# A nanobody against a bacterial ester cyclase

The binder covers a patch of a bacterial ester cyclase where strands, loops and part of a helix meet. Nonpolar side chains lie there among acidic and basic ones.

Target sequence: MRTFHALTLQPNFRNAGKICFHPIAALGTQGDDMKSAREVVLAWIDALNNRDAEAIAVLCHEDVVNLQMPIGDPSIGRPAMLEHFPRLFNAFPDCRVRSLQLLEDNEWAILEWELTGTWQGMFFGHQPNGHSIKVRGCEIFQVANGMIKSQRGYWDKATWFGQLGIPLE

Starting nanobody sequence: EVQLQASGGGLVQPGGSLRLSCAASGIDIRFYVMSWYRQAPGKQREVVATINRKGKTKYQDSVEGRFTISRDMAKNTVYLQMNSLKPEDTAVYFCNALDIEEPITHYWGQGTQVTVSS

Predicted structure:
């Protein structure tokens, strides 16, 4: 296996002084330890399971790239995260991601996930029909300075869209 | 080898317009996701507009309807037309090329200053 470049840098802790979550404050854990890629992904899972798009966004770098391979067009930057995740939560208001396996190698984390939910809102331009989903996938996260720099999602579009009755094209 | 040369910034009154240009060399912009970012003093850099490889555009909410990203593939150049400028648009603007083939890579240009003041 090729050695990944280690991007584990000492956290740059700053007193934010604000109530709203600041990226540095999101890194400020007890003991001032830099958040590992694993710890960031666990926070991401928790934020998603609470349908908290703001909490997801503060885990990301300003230039984060989220590339869902079955979609092919990346979401770039925090504004795209604040657009994407509310749409997902509206489509599946009971969605829940379960960690099947979480692996870590320095700045990289690989999450094998299972997503469940009930289709209740518009999704890719299609009206909901109340069908349930149970879909597995793999997410590769690159974490730099305790924040998500990039995220690639690998999942079976035929399974997800098939469970919903949506055309693959 | 990849060079992104941003230009077209300057001083403009509120309500005015500017057009930024980003001339690329060492890459063919057709195969990259091209973006404009900005960084105001004391703030984090933020994406304001993207144009993907198929020509689809996306905008930050605060600039949608006022800014237009476009590209000229014959000149290998990306543009940002900025209309109805506001003081809060004051920032250094950066061109970015994103390679989404492995490895995922950002290429950054030097910034061009945009100042909106009366």
């Amino acid at each position: 296996m090729r050695t990944f470049h280690a991007l584990t840098l000492q956290p740059n802790f700053r007193n934010a002084g604000k109530i709203c979550f600041h990226p540095i404050a999101a890194l400020g854990t007890q003991g001032d330890d830099m958040k590992s890629a694993r710890e960031v992904v666990l926070a991401w899972i928790d934020a998603l399971n609470n349908r908290d798009a703001e909490a997801i966004a503060v885990l990301c770098h300003e230039d984060v790239v989220n590339l869902q391979m079955p979609i092919g067009d990346p979401s770039i930057g925090r504004p795209a995260m604040l657009e994407h995740f509310p749409r997902l939560f509206n489509a599946f208001p009971d969605c829940r991601v379960r960690s099947l396996q979480l692996l870590e190698d320095n700045e990289w984390a690989i999450l094998e996930w299972e997503l469940t939910g009930t289709w209740q809102g518009m999704f890719f331009g299609h009206q909901p029909n109340g069908h349930s989903i149970k879909v597995r996938g793999c997410e590769i996260f690159q974490v730099a300075n305790g924040m998500i720099k990039s995220q690639r999602g690998y999942w079976d579009k035929a399974t997800w869209f098939g469970q919903l009755g949506i055309p693959l094209e | 080898e990849v060079q992104l040369q941003a230009s077209g910034g300057g001083l403009v009154q509120p309500g005015g317009s500017l057009r930024l240009s980003c001339a690329a060399s060492g890459i063919d912009i057709r195969f990259y996701v091209m973006s404009w970012y900005r960084q105001a003093p004391g703030k984090q850099r933020e994406v304001v507009a993207t144009i993907n490889r198929k020509g689809k555009t996306k905008y930050q909410d605060s600039v949608e309807g006022r800014f237009t990203i476009s590209r000229d593939m014959a000149k290998n150049t990306v543009y940002l037309q900025m209309n109805s400028l506001k003081p809060e648009d004051t920032a250094v603007y950066f061109c970015n090329a994103l390679d989404i083939e492995e490895p995922i890579t950002h290429y950054w240009g030097q910034g061009t200053q945009v100042t909106v003041s009366s």

Residues are numbered sequentially along each chain, without an antibody numbering scheme. All structures and binding effects here are computed, and none has been checked by experiment. Each round applies one or two mutations to the running best, initially the starting nanobody, whose binding loops are called CDR1, CDR2 and CDR3.

## CDR2 and the base of CDR3

What does T50V/N52R do to CDR2, where Thr50 grazes target Ile76 and Asn52 hydrogen-bonds to target Asp73? The design ranks far lower than the start. No reliable binding pose emerges, so contacts cannot explain the loss or assign it to either mutation.

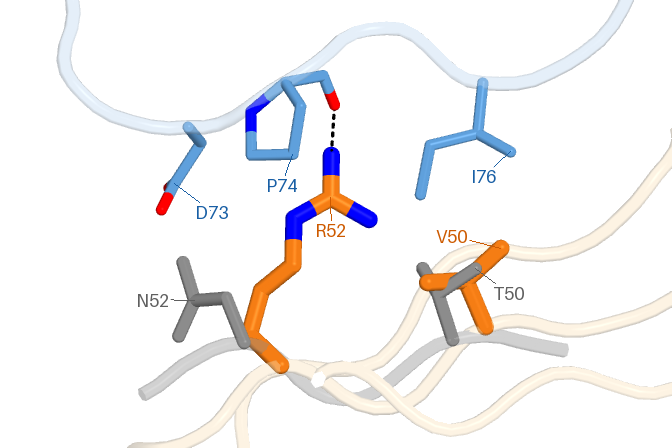
T50V/N52R near target Asp73, Pro74 and Ile76, with old side chains in gray, new ones in orange and target residues in blue. Throughout, dashed lines are the polar contacts of just the one model drawn; the description keeps to bonds found in a majority of the models.

How does L98Y/H106Q fare in CDR3? Binder Leu98 rests on target Val65 and Ile76, while His106 touches target Asp63 and Val65 and hydrogen-bonds to the Asp63 backbone. The pair is predicted to destabilize the complex greatly. The binder cannot be placed with confidence; tyrosine may be too bulky here, though the mutations are not separated.

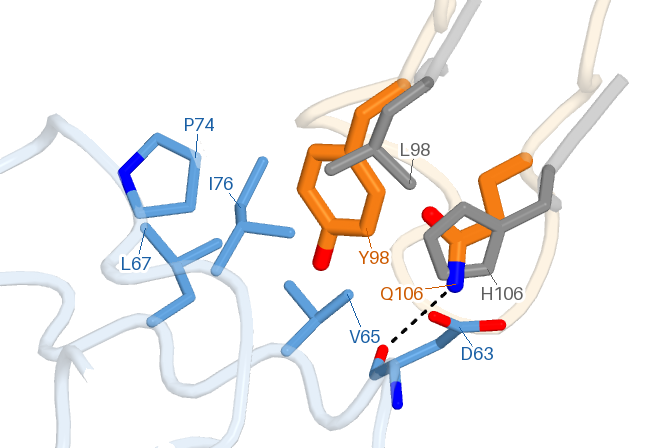
L98Y/H106Q beside target Asp63, Val65 and Ile76.

What about N52F/L98I, which changes the binder's hydrogen-bond partner for target Asp73 and its leucine on target Val65 and Ile76? The modelled interaction gets stronger, and this becomes the running best. Phe52 lies against Asp73 and Pro74, and Ile98 keeps the leucine's partners. Binder Val47 also reaches Ile76, and binder Lys58 forms a salt bridge with target Glu83. An aromatic ring plausibly suits the proline, but neither mutation can claim the gain alone.

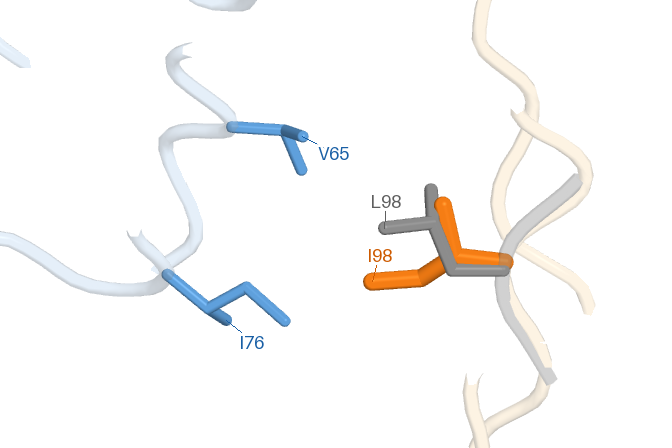
L98I with target Val65 and Ile76, the old binder laid onto the new pose.

## The rim of the interface and CDR2

Does E101S matter, given that binder Glu101 has no lasting contact with the target? It is predicted to impair binding. Ser101 finds no steady partner either, but binder Arg45 loses its salt bridge to target Asp63, and Ile98 leaves target Val65. The effect may travel through the shape of CDR3.

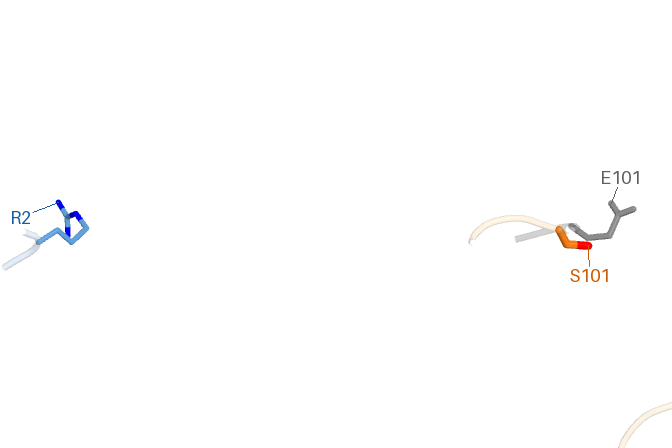
E101S with target Arg2.

What follows from Y32E/T50P? In the binder, Tyr32 makes no steady target contact and Thr50 only brushes target Ile76. The calculation strongly disfavors the pair. The new residues engage the target no more than the old, yet the pose shifts. Proline may distort the backbone, or the tyrosine may have supported the binder's loops.

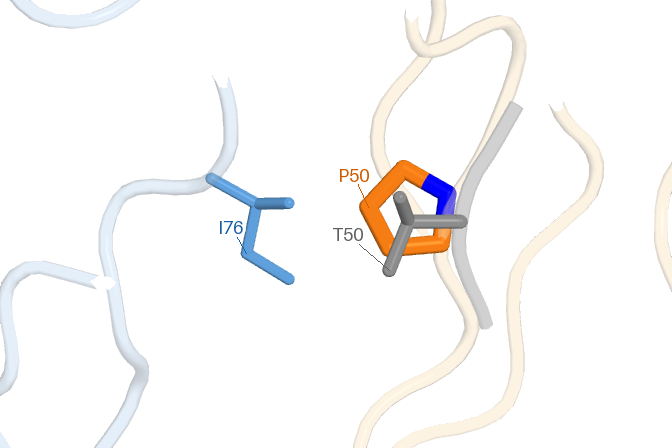
T50P next to target Ile76.

What happens when T105W puts a large ring at a CDR3 position with no regular target partner? The design ranks lower. Trp105 gains no steady contact, and the binder shifts. Its Asp61 moves away from the like-charged target Glu83, which ought to help, so the contacts leave this result unexplained.

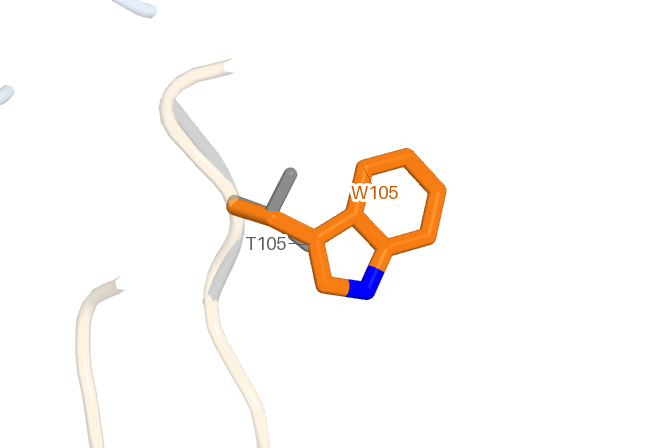
T105W, the old binder laid onto the new pose, with no target residue close enough to draw.

And F31S/F52G? Binder Phe31 has no persistent target contact, whereas Phe52 covers target Asp73 and Pro74. The modelled interaction gets weaker. Ser31 remains unengaged and Gly52 scarcely reaches Asp73. Lost packing on Pro74 is a likely cause, although F31S may contribute.

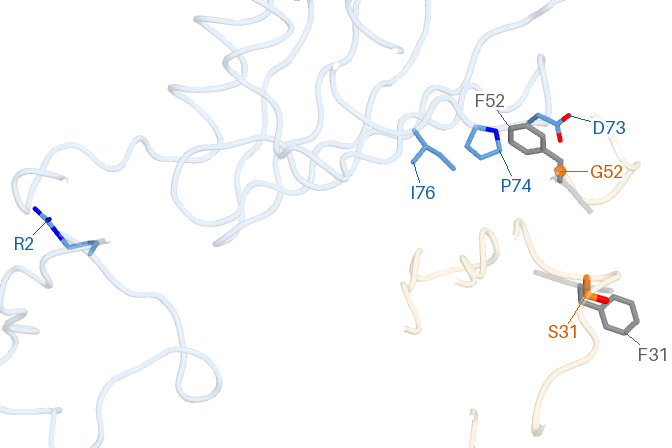
F31S/F52G with target Arg2, Asp73, Pro74 and Ile76.

## CDR3 along the target's strands

What does H106Q do by itself? In the running best, His106 leans on target Asp63 and hydrogen-bonds to its backbone. The mutation is predicted to stabilize the complex and is carried forward. Gln106 keeps the hydrogen bond and packs against target Val65, suggesting that a flexible amide serves both partners well. In hindsight, this points to L98Y as the likelier problem in the second round.

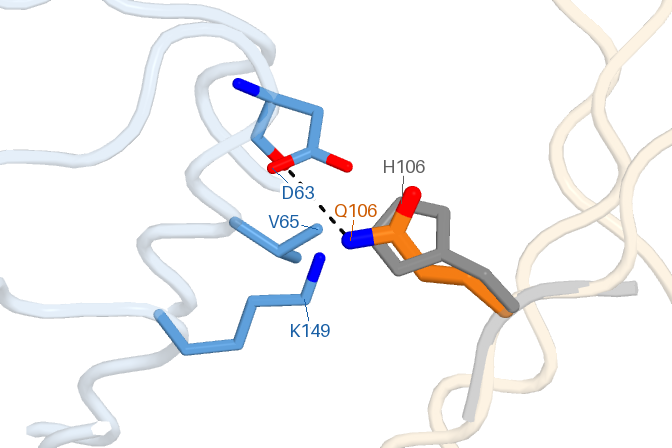
H106Q among target Asp63, Val65 and Lys149.

How does the complex respond to I100T, where the binder's isoleucine touches target Leu67 and Pro74? The ranking is essentially unchanged, and Ile100 stays. Thr100 retains only Leu67, so a smaller branched side chain appears sufficient here.

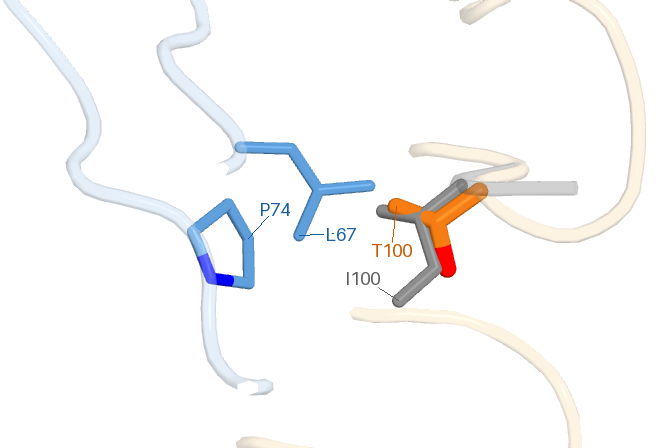
I100T with target Leu67 and Pro74, the old binder laid onto the new pose.

What if F52N/Q106H restores two starting residues? Binder Phe52 sits on target Asp73 and Pro74, and Gln106 engages target Val65 and the Asp63 backbone. The design ranks far lower. Asn52 hydrogen-bonds to Asp73 and His106 to the Asp63 backbone, but they give up Pro74 and Val65. Binder Lys58 also loses target Glu83. New contacts from binder Val33 to target Ile76 and from binder Glu102 to target Arg152, including a salt bridge, apparently cannot compensate.

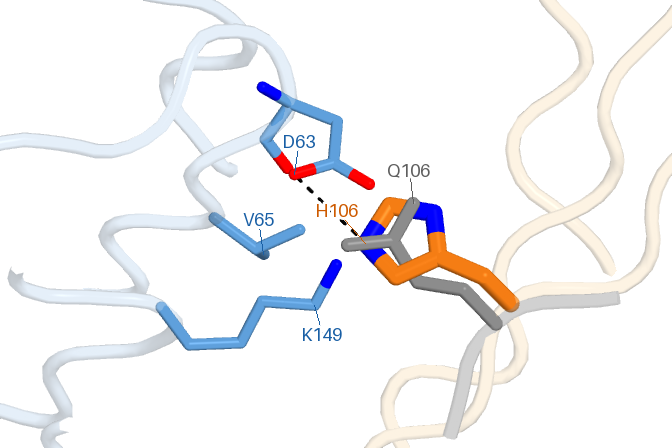
Q106H among target Asp63, Val65 and Lys149.

What comes of P103R, at a CDR3 proline that just skims target Arg152? It is predicted to improve binding and joins the running best. Arg103 lies against the target's Trp108. The gain could come from that contact or from freeing the loop of proline's backbone constraint.

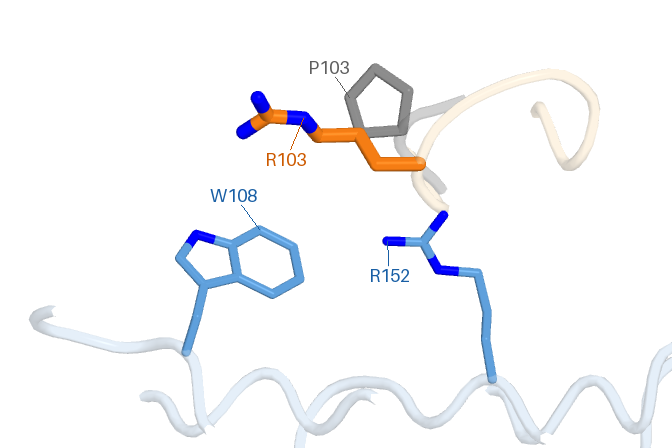
P103R near target Trp108 and Arg152.

What, then, does R103G do by removing the side chain that meets target Trp108? The modelled interaction is about as strong as before, and Arg103 is kept. Gly103 makes only a glancing contact with target Arg152. Since glycine does about as well without Trp108, the previous gain probably owes more to removing proline than to adding arginine.

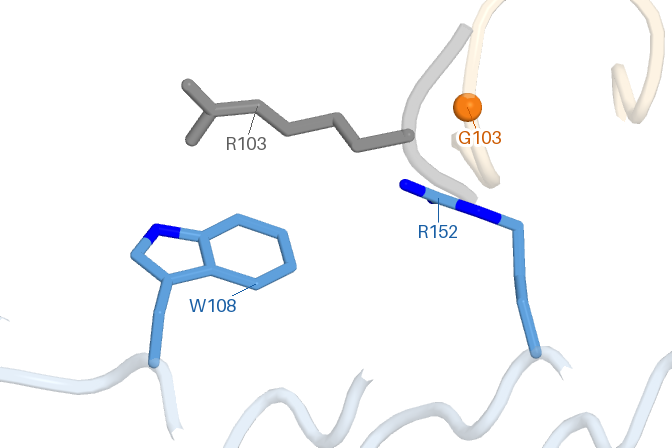
R103G near target Trp108 and Arg152.

## CDR2 opposite the target's loop and helix

How does F52I/K58Y fare, replacing the binder's ring on target Asp73 and Pro74 and its salt-bridge partner for target Glu83? It is predicted to impair binding severely. No dependable pose is found. Tyrosine cannot supply lysine's charge and isoleucine lacks a flat face, so either change could be responsible.

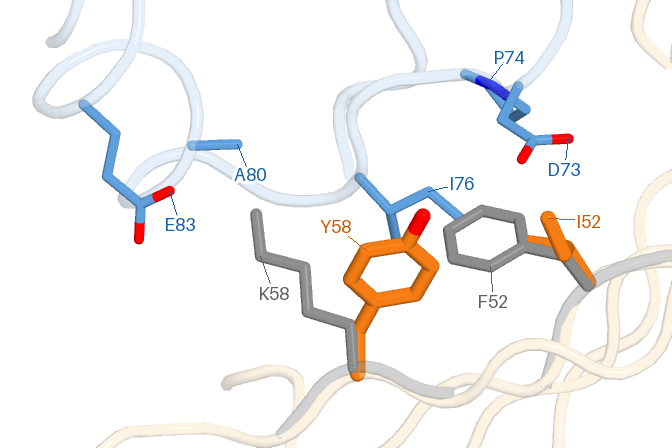
F52I/K58Y laid onto the earlier design's pose, with target Asp73, Pro74 and Glu83.

What is the effect of K56R, where the binder's lysine hardly reaches target Asp73? The design ranks about level with the running best, which keeps Lys56. Arg56 does form a salt bridge with Asp73, but the cost of taking both charges out of water may cancel the attraction.

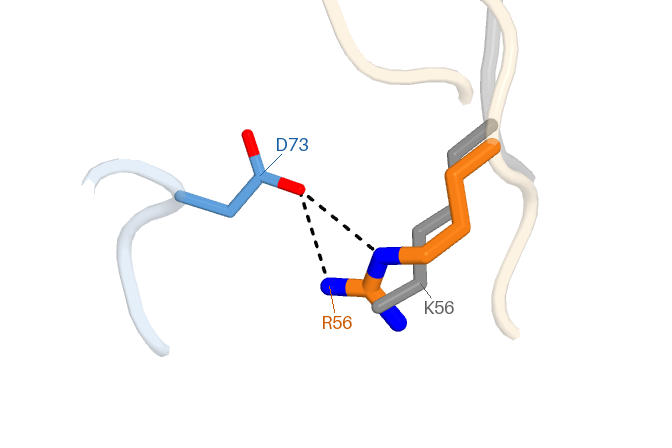
K56R opposite target Asp73.

Where does F52Y/Q106F lead? Binder Phe52 contacts target Asp73 and Pro74, while Gln106 touches target Val65 and bonds to the Asp63 backbone. The pair is heavily disfavored by the calculation. Tyr52 keeps the packing and adds a hydrogen bond to the Pro74 backbone. Phe106 meets target Val65 and Lys149, but its side chain cannot hydrogen-bond to Asp63. Binder Gln44 gains target Glu62, while binder Ile98 and Trp108 lose Val65 and Asp63, respectively. Disruption around Asp63 seems the likelier cause, though neither mutation is isolated.

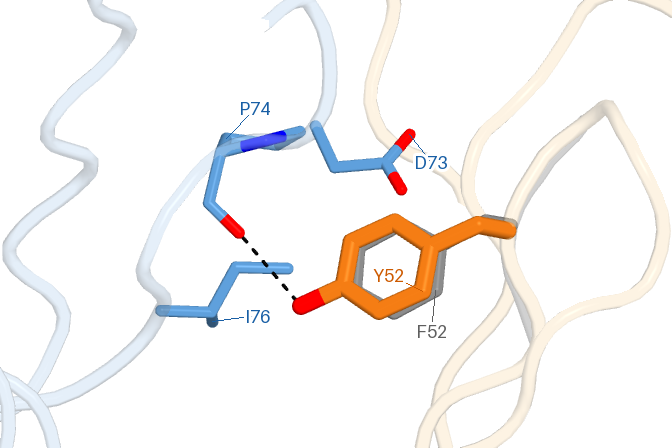
F52Y with target Asp73, Pro74 and Ile76.

## The nonpolar patch around target Val65 and Pro74

What do the smaller side chains of F52L/I104V bring? Binder Phe52 rests on target Asp73 and Pro74, and Ile104 on target Val65, Ser150 and Arg152. The modelled interaction gets much weaker. Both replacements keep those partners, but binder Lys58 parts from target Glu83 and Ile100 from Pro74. The reduced bulk may loosen the fit across the interface.

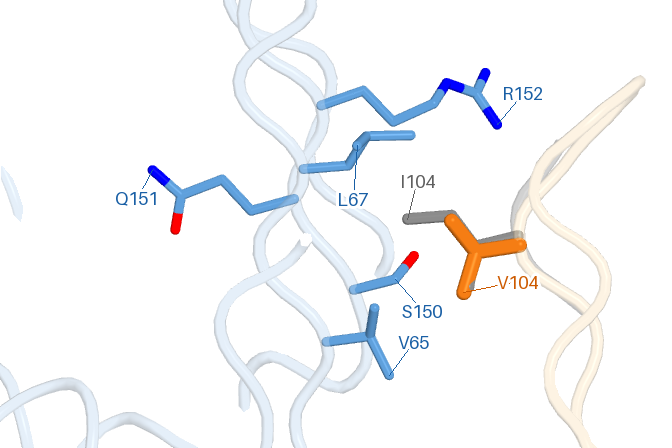
I104V with target Val65, Ser150 and Arg152.

How is I98E received, at a binder position that now packs against target Val65? It is predicted to destabilize the complex sharply. No pose can be trusted, but burying a negative charge against a nonpolar surface would be expected to cost dearly.

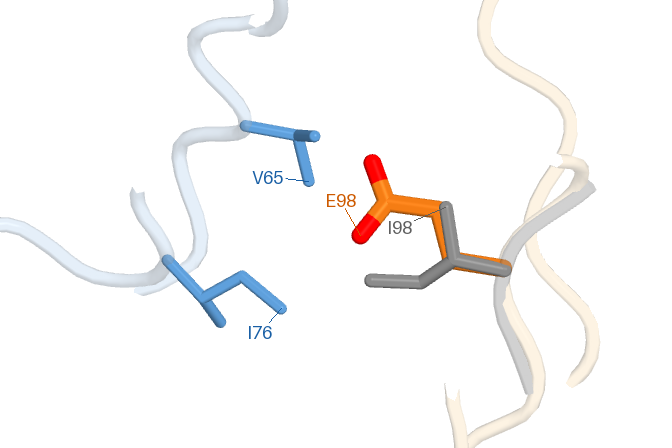
I98E laid onto the earlier design's pose, with target Val65 and Ile76.

What does I100R change, where the binder's isoleucine spans target Leu67 and Pro74? The design ranks far lower. Arg100 keeps Leu67, trades Pro74 for target Gly72 and hydrogen-bonds to that glycine's backbone; binder Ile104 also reaches Leu67. Threonine gives up Pro74 without penalty, so arginine's length or charge is the more plausible problem.

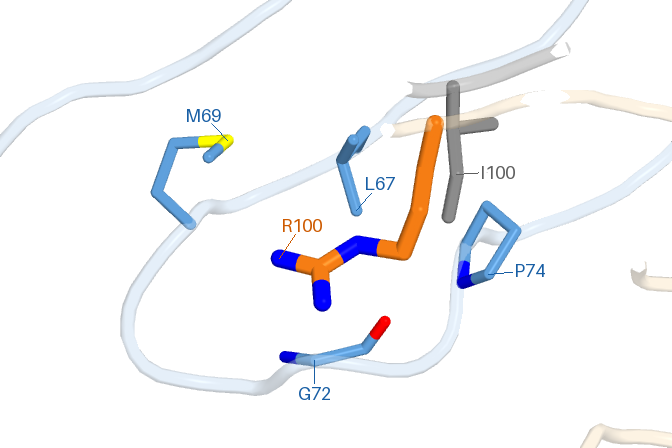
I100R among target Leu67, Met69, Gly72 and Pro74.

## The whole interface

The best design overall carries N52F/L98I/P103R/H106Q. It ranks far higher than the start, and its interface is predicted with confidence.

Final sequence: EVQLQASGGGLVQPGGSLRLSCAASGIDIRFYVMSWYRQAPGKQREVVATIFRKGKTKYQDSVEGRFTISRDMAKNTVYLQMNSLKPEDTAVYFCNAIDIEERITQYWGQGTQVTVSS

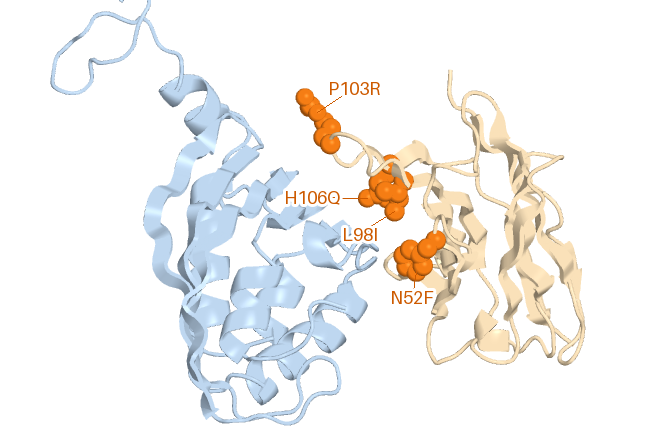
The final complex, with the target in pale blue, the binder in pale orange and side chains that differ from the start as orange spheres.

What does this target want from a binder? The predictions favor nonpolar cover for target Val65, Leu67 and Pro74, supplied by binder Ile98, Ile100, Ile104 and Phe52, although the evidence at 52 and 104 comes only from paired mutations. They favor glutamine at binder position 106, which touches Val65 while hydrogen-bonding to the target's Asp63 backbone. The binder's framework residues Tyr37, Arg45 and Trp108 surround the same aspartate, and a salt bridge from Lys58 to target Glu83 accompanies the higher-ranking designs.

In the binder, position 103 accepts arginine or glycine in place of proline, and position 100 tolerates threonine. The calculations argue against charged side chains at 98 or 100, and against assuming that residues without target contacts, such as Glu101 and Thr105, are free to change. An extra hydrogen bond or salt bridge does not by itself ensure stronger predicted binding.